Substitutions in a minibinder against an antifreeze protein

The site on this antifreeze protein mixes nonpolar, polar and charged side chains across strands and loops. A binder must cover the greasy groups while leaving the polar ones either a partner or access to water.

Target sequence: MKLFNTSTIVSTLIISLLFGLPGQDSLLAAGPATVNLGTAGNFVILAKTGISTTGNTSIVGDIGISPAAASYITGFALTLPSASAFSTSATVIGKVYAPGYADPTPANLTTAVSDMQTAYTDAAGRTNPTATELGAGNIGGMTIAPGLYKWSTGVTIPSDVTLSGSAGDVWVFQIAQNLNLSSATKIVLSGGAQAGNIFWVVAGQTTIGTTALFNGNILDQTAIVLNTGAILNGRALAQTAVTLDSNSVIMPPSPAPAPATPATGATPATSSSGTSTPATSATPAVPATPSSSSDSDRRIVLQAQLE

Starting minibinder, with 69 residues and two helices: QEFFDEEEFQQVLEALRKEIKRLEKKKEKLKKDDDDDEDEEEVEKQLEKMEIILKQYEKQYEEYKKAQQ

This is the structural model for those sequences.
Amino acid sequence: MKLFNTSTIVSTLIISLLFGLPGQDSLLAAGPATVNLGTAGNFVILAKTGISTTGNTSIVGDIGISPAAASYITGFALTLPSASAFSTSATVIGKVYAPGYADPTPANLTTAVSDMQTAYTDAAGRTNPTATELGAGNIGGMTIAPGLYKWSTGVTIPSDVTLSGSAGDVWVFQIAQNLNLSSATKIVLSGGAQAGNIFWVVAGQTTIGTTALFNGNILDQTAIVLNTGAILNGRALAQTAVTLDSNSVIMPPSPAPAPATPATGATPATSSSGTSTPATSATPAVPATPSSSSDSDRRIVLQAQLE
Amino acid sequence: QEFFDEEEFQQVLEALRKEIKRLEKKKEKLKKDDDDDEDEEEVEKQLEKMEIILKQYEKQYEEYKKAQQ
């Protein structure tokens, strides 16, 4: 079929060509639009009531708590210099923030916790899922393409699960009850899948089993528990508490933006960092920039730890 | 504001390499003490998973560099 002479037909073919090549790495974004974390995305751990660890924990990224005070961050041996906006810990490559610290920290944390609540509500409220009740709540052993997945139950991962896709592809998992990743089990990223583009939206508690590897950002309405030696490659963003025991928690670097792919004779009008749907009013070009000061603070923290 | 920061990527890679070296040293100390085989096995599982993460970010960084060139 030759479609050279009508804008509508050319536009339709261009869209089809952009989507019609499965198995290609990199240039095609699939799945839902990303979840805009706002300034909550500047934190690897953000919680409202408590952040605790036992054993030897290693954190890469910033930690925040609000409205609970710094005394509810336990096991980190925090050091707060006089009049400082943040504290430090030998177990954290990053800065630790609490509402009793110097300006601008109290206001920044209020905004970050508000953005976390907004991100949860957006992600949990998305409609038209790619699949519902996948695996009847047991997704162990599956390979899962980018998409929006919804359960009215909890989800268990008793054996490795693979998230297979390209750079820029997004997964959103809407889980109405608990999420449990079994001990020694991995979430495996295949192809170009990136942890920063994976969102686990959990109404109940998330539990990451002993020595397990969890990939993705966790937006939890309640608590996140990492059992002994578990590794989180992603963010722990909890409406109550985050509990750790000898864990490594690593904030993903910002993903590469999806390249604009100019079609022959027609230029895409929008950036496509992830697939955006116009129904949300979310900025389609990029997950909304966090406030620029928050991005600068995150870079400064990493730089200071390396020097 | 679109954000992809090579400096941030390099900082994460460096932090991962440092943590892997720390775990390797911990594993070597546990080998010298044969009474703690379960603790050595736990450290080995952590190392395996940390190396998976490091390799994933190294691949992602190399693909970023190619796209920028």

All structures and binding outcomes here are computed, and none is measured in an experiment. Each variant carries substitutions in the binder and is compared with the baseline, the best design so far.

1. Is there any binding benefit from p.Gln1Glu/p.Tyr57Phe? Prediction: None, the pair is a liability. In the baseline, binder Gln1 touches target Thr289, while Tyr57 in helix 2 hydrogen-bonds to target Asn233 and rests against target Pro253. Phenylalanine lacks the hydroxyl for that bond, a plausible cost, but the variant cannot be placed reliably and neither substitution is tested alone.

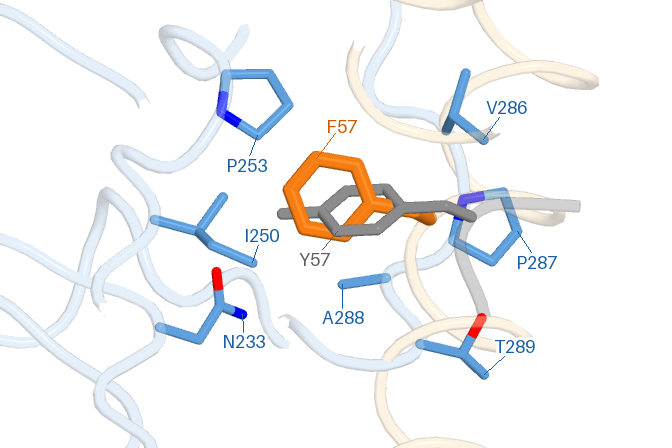
The p.Tyr57Phe site, with the old side chain gray, the new one orange, and target residues including Asn233 and Pro253 blue. In every panel, a dashed line is a polar contact in that particular model; only those that persist from model to model count as bonds in the text.

2. Does p.Glu2Arg/p.Phe9Leu disrupt association with the target? Prediction: Yes, association is disrupted. Binder Glu2, in the N-terminal loop, only grazes target Val286, while Phe9 in helix 1 lies against target Pro253. Losing an aromatic ring against proline may hurt, though the charge reversal could also contribute, and the new arrangement is uncertain.

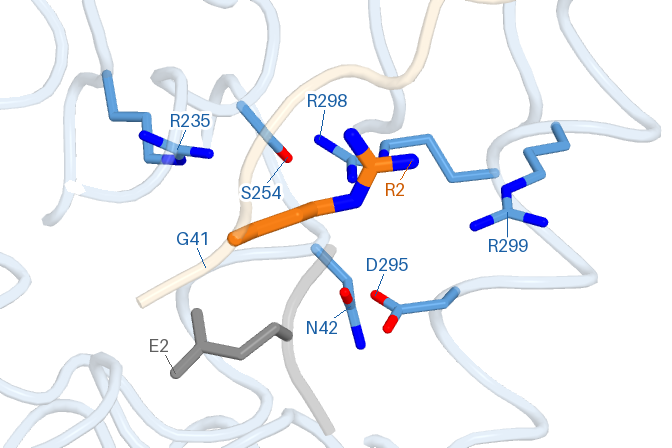
The p.Glu2Arg site, overlaid on the baseline pose, with target Asp295, Arg298 and Arg299.

3. Would one anticipate p.Met50Lys to bind less well than the baseline? Prediction: Yes, weaker binding is anticipated. Binder Met50 in helix 2 covers target Ile231 and Ile250. No dependable pose emerges for lysine, but burying a charge on these nonpolar strand residues is probably costly.

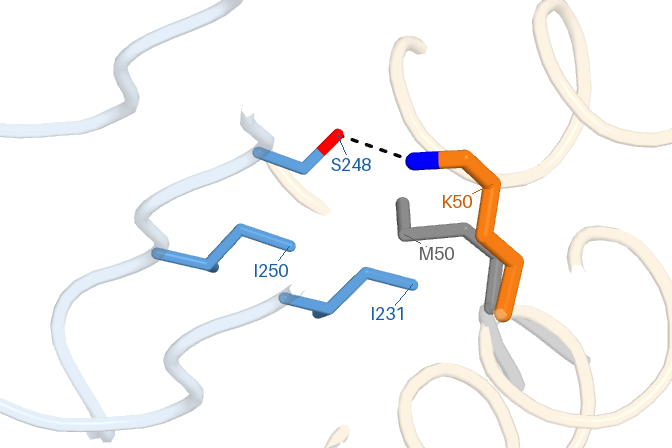
The p.Met50Lys site with target Ile231, Ser248 and Ile250.

4. What's the binding verdict on p.Glu2Phe? Prediction: Unfavorable, with much weaker binding. An aromatic ring replaces a loop charge that hardly reaches target Val286, and the binder's placement becomes unreliable. So marginal a contact does not explain so large a loss.

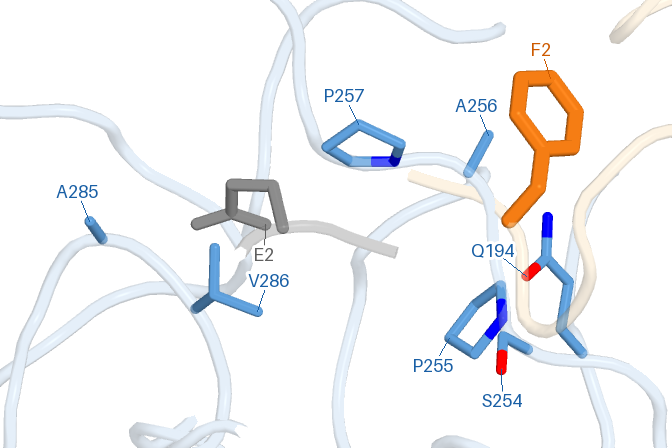
The p.Glu2Phe site, overlaid on the baseline pose, with target Pro255 and Val286.

5. Does binding benefit from p.Glu8Arg/p.Ile52Glu? Prediction: Yes, a large benefit is expected, and both substitutions enter the baseline. Binder Glu8 in helix 1 has no steady partner, whereas Arg8 forms a salt bridge with target Asp62, hydrogen-bonds to the backbone of target Asn42 and touches target Met251. In helix 2, Glu52 turns a packing contact with target Lys186 into a salt bridge. Charge pairing probably helps, but the binder also shifts, and the two contributions are not separated here.

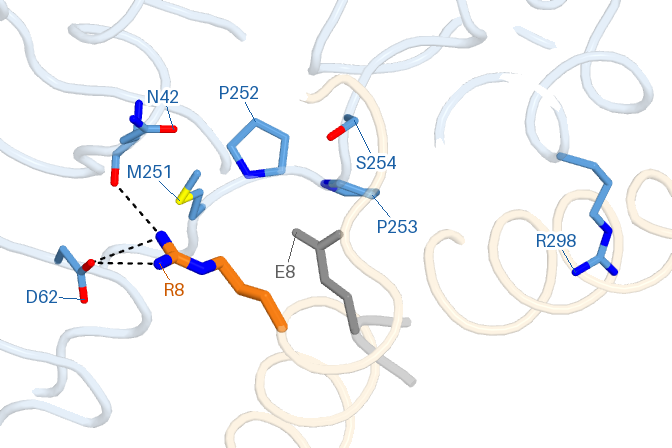
The p.Glu8Arg site with target Asn42, Asp62 and Met251.

6. Does p.Arg8Tyr disrupt association? Prediction: Yes, severely. Tyrosine cannot reproduce the salt bridge from binder Arg8 to target Asp62, and the variant has no trustworthy pose. Arginine's charge and reach appear to matter here.

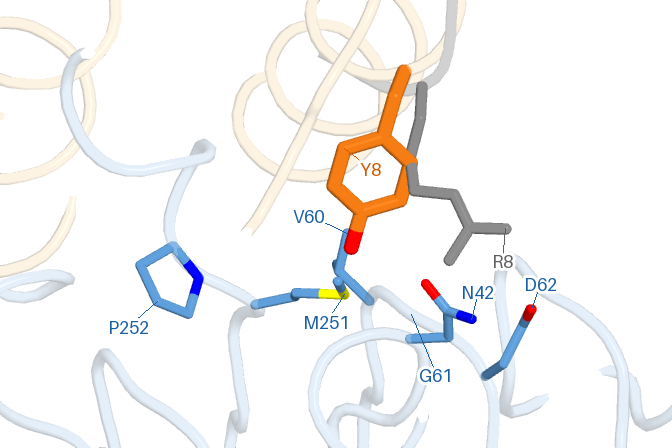
The p.Arg8Tyr site, overlaid on the baseline pose, with target Asn42, Asp62 and Met251.

7. Should p.Leu16Val/p.Glu63Ser bind less well than the baseline? Prediction: Yes, far weaker binding is anticipated. Binder position 16 in helix 1 still meets target Ile250, while position 63 in helix 2 loses a faint contact with target Arg298. The binder moves, and its Ala15 leaves target Ile93. Valine may be too short to preserve the fit, although the serine could share responsibility.

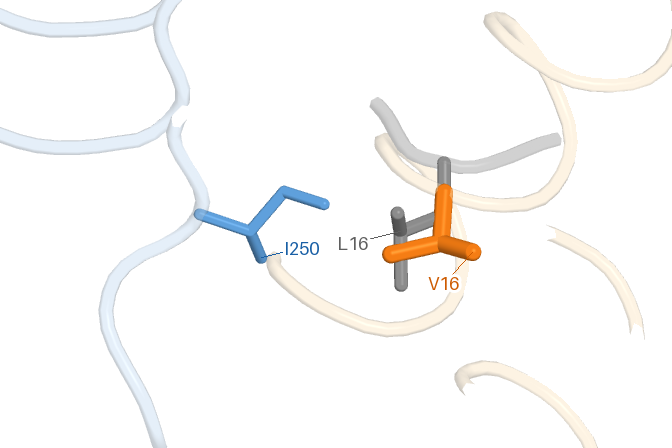
The p.Leu16Val site with target Ile250.

8. What's the verdict on p.Glu14Gly/p.Glu19Ile? Prediction: Favorable, with stronger binding, so both helix 1 substitutions carry forward. Binder position 14 has no stable target contact before or after. Position 19 trades a hydrogen bond to target Ser58 for packing against it, and the pose adjusts. A nonpolar side chain may be easier to bury on this strand, but the gain belongs to the pair.

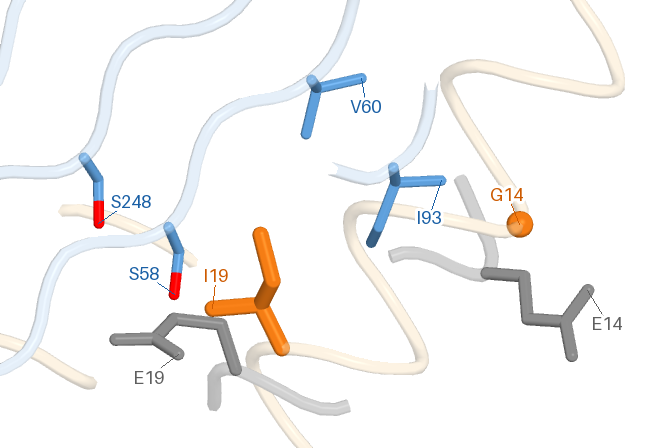
The p.Glu14Gly/p.Glu19Ile sites with target Ser58, Val60 and Ile93.

9. Any binding benefit from p.Phe3Tyr/p.Gln60Met? Prediction: No benefit, no harm, and the baseline stays. Binder Phe3 merely brushes target Pro255 and Ala256, whereas Tyr3 hydrogen-bonds to target Gly38 and Ser254 and touches target Gly41 and Asn42. Binder Met60 keeps the contact with target Gln194 and adds target Pro253. As the pose shifts, binder Val12 and Met50 give up some packing, which may offset these additions.

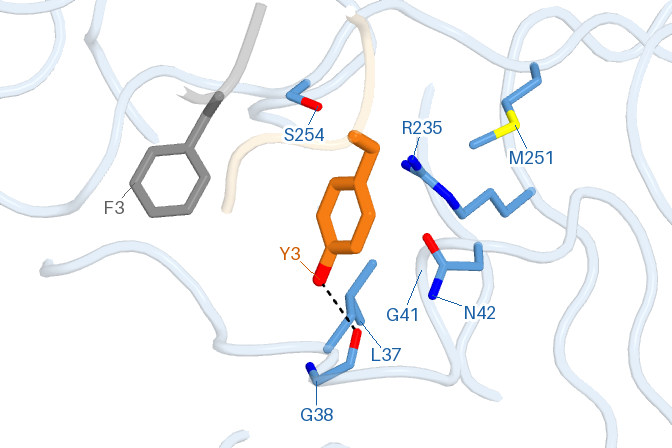
The p.Phe3Tyr site, with the old binder overlaid on the new pose, and target Gly38, Asn42 and Ser254.

10. Does p.Met50Leu disrupt association? Prediction: No, association is essentially unaffected, and methionine stays. Binder Leu50 holds target Ile231 but no longer reaches target Ser248 or Ile250, and neighboring contacts rearrange. Set beside the lysine result, this suggests that nonpolar character matters more here than exact shape.

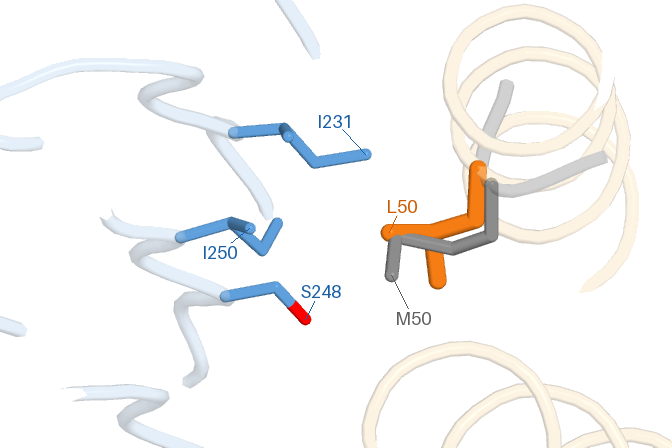
The p.Met50Leu site with target Ile231, Ser248 and Ile250.

11. Would one anticipate weaker binding from p.Lys49Asn? Prediction: No, one would anticipate better binding, and this becomes the baseline. Binder Asn49 in helix 2 keeps the hydrogen bond to the backbone of target Thr211 and the contact with target Leu213, while releasing target Ile231. A shorter, neutral side chain may sit more comfortably near target Lys186. That reading is tentative, because binder Lys45 now approaches the same charge as it settles onto target Ala184 and Thr211.

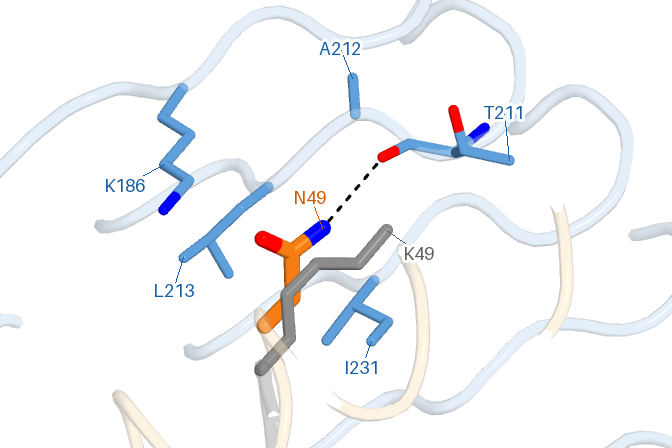
The p.Lys49Asn site with target Lys186, Thr211 and Leu213.

12. What's the binding verdict on p.Val12Thr? Prediction: Indifferent, with no real change, so valine remains. Both side chains rest on target Pro253 from helix 1, and their similar branched shapes probably explain the tolerance. A new hydrogen bond between binder Tyr64 and target Gln194 brings no evident gain.

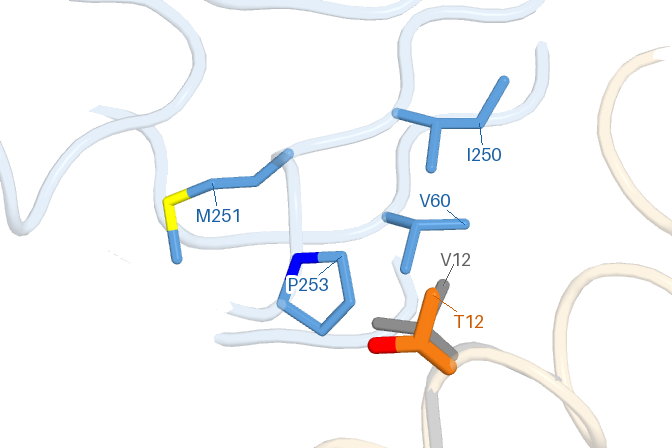
The p.Val12Thr site with target Val60 and Pro253.

13. Does binding gain from p.Gln46Met/p.Glu52Ile? Prediction: No gain and no harm, and neither is kept. Binder position 46 in helix 2 still touches target Gly229. Binder Ile52 replaces the salt bridge to target Lys186 with packing on that lysine and target Leu213. The bridge seems dispensable in this setting, perhaps because the packing compensates or because binder Glu48 also pairs with that lysine in the baseline.

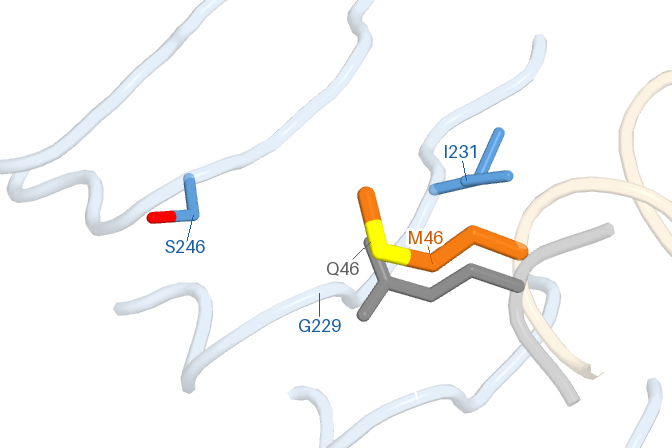
The p.Gln46Met site with target Gly229, Ile231 and Ser246.

14. Is association disrupted by p.Glu42Leu/p.Ile53Phe? Prediction: Yes, greatly. Within helix 2, binder position 42 stays on target Thr211, while position 53 keeps target Asn233 but moves from target Leu213 to Ile250. Binder Tyr57 loses both its hydrogen bond and its packing with target Asn233. The bulky ring may displace the helix, though its effect is not isolated.

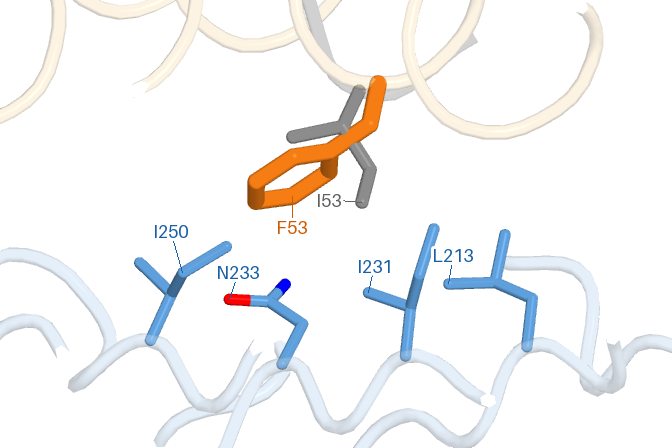
The p.Ile53Phe site with target Leu213, Asn233 and Ile250.

15. Would p.Leu16Ile be expected to bind less well? Prediction: No, comparable binding is anticipated, and leucine stays. Binder Ile16 preserves the contact with target Ile250, which binder Ile53 now also reaches. Branching near the backbone seems acceptable, so any penalty from valine in variant 7 more likely reflects its smaller size.

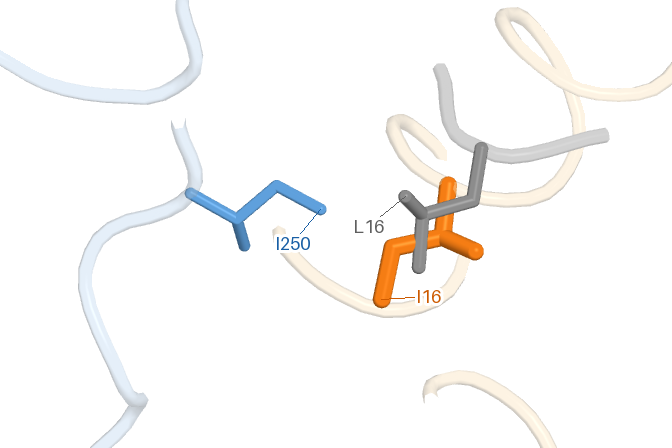
The p.Leu16Ile site with target Ile250.

16. What's the verdict on p.Gln46Met alone? Prediction: Indifferent, with binding about the same. The pose shifts, but methionine lies against target Gly229 as glutamine does, suggesting that this contact needs no amide. It also supports reading p.Glu52Ile in variant 13 as roughly neutral.

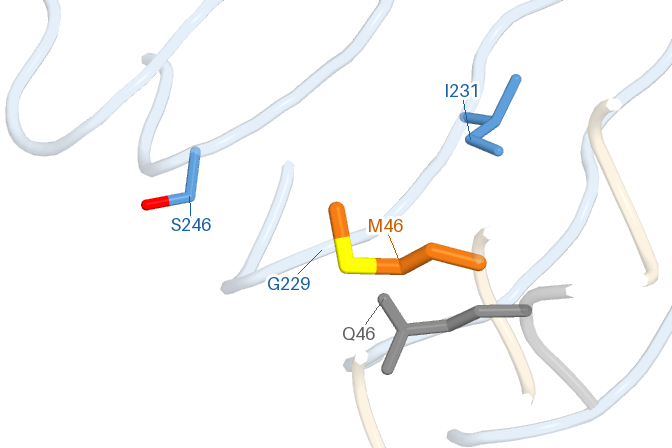
The lone p.Gln46Met substitution with target Gly229, Ile231 and Ser246.

The best design overall is variant 11, which carries p.Glu8Arg/p.Glu14Gly/p.Glu19Ile/p.Lys49Asn/p.Ile52Glu. Its interface is modelled with confidence, and it is predicted to bind far better than the start.

Final sequence: QEFFDEERFQQVLGALRKIIKRLEKKKEKLKKDDDDDEDEEEVEKQLENMEEILKQYEKQYEEYKKAQQ

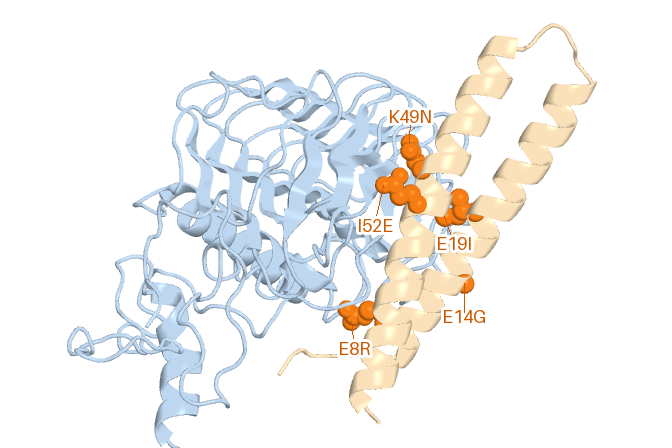
The final complex, with the target pale blue, the binder pale orange and side chains that differ from the start as orange spheres.

Against this target, the predictions favor a core of medium-sized nonpolar side chains: leucine or isoleucine at binder position 16, methionine or leucine at 50, and isoleucine at 53, together covering target Leu213, Ile231 and Ile250. Binder Phe9, Val12 and Tyr57 gather around target Pro253, with the tyrosine also hydrogen-bonding to target Asn233.

Around that core, they favor binder Asn49 against the backbone of target Thr211, and binder Ile19, tested only with Gly14, against target Ser58. Arginine is preferred at binder position 8, although in the final model it rests on target Pro253 without the earlier salt bridge. Binder Glu48 and Glu52 complement target Lys186, and isoleucine also serves at 52.

The predictions argue against lysine at binder position 50, tyrosine at 8 and phenylalanine at 2. Less certainly, since the evidence comes from paired substitutions, they discourage shrinking position 16, enlarging 53, or removing the ring at 9 or the hydroxyl at 57.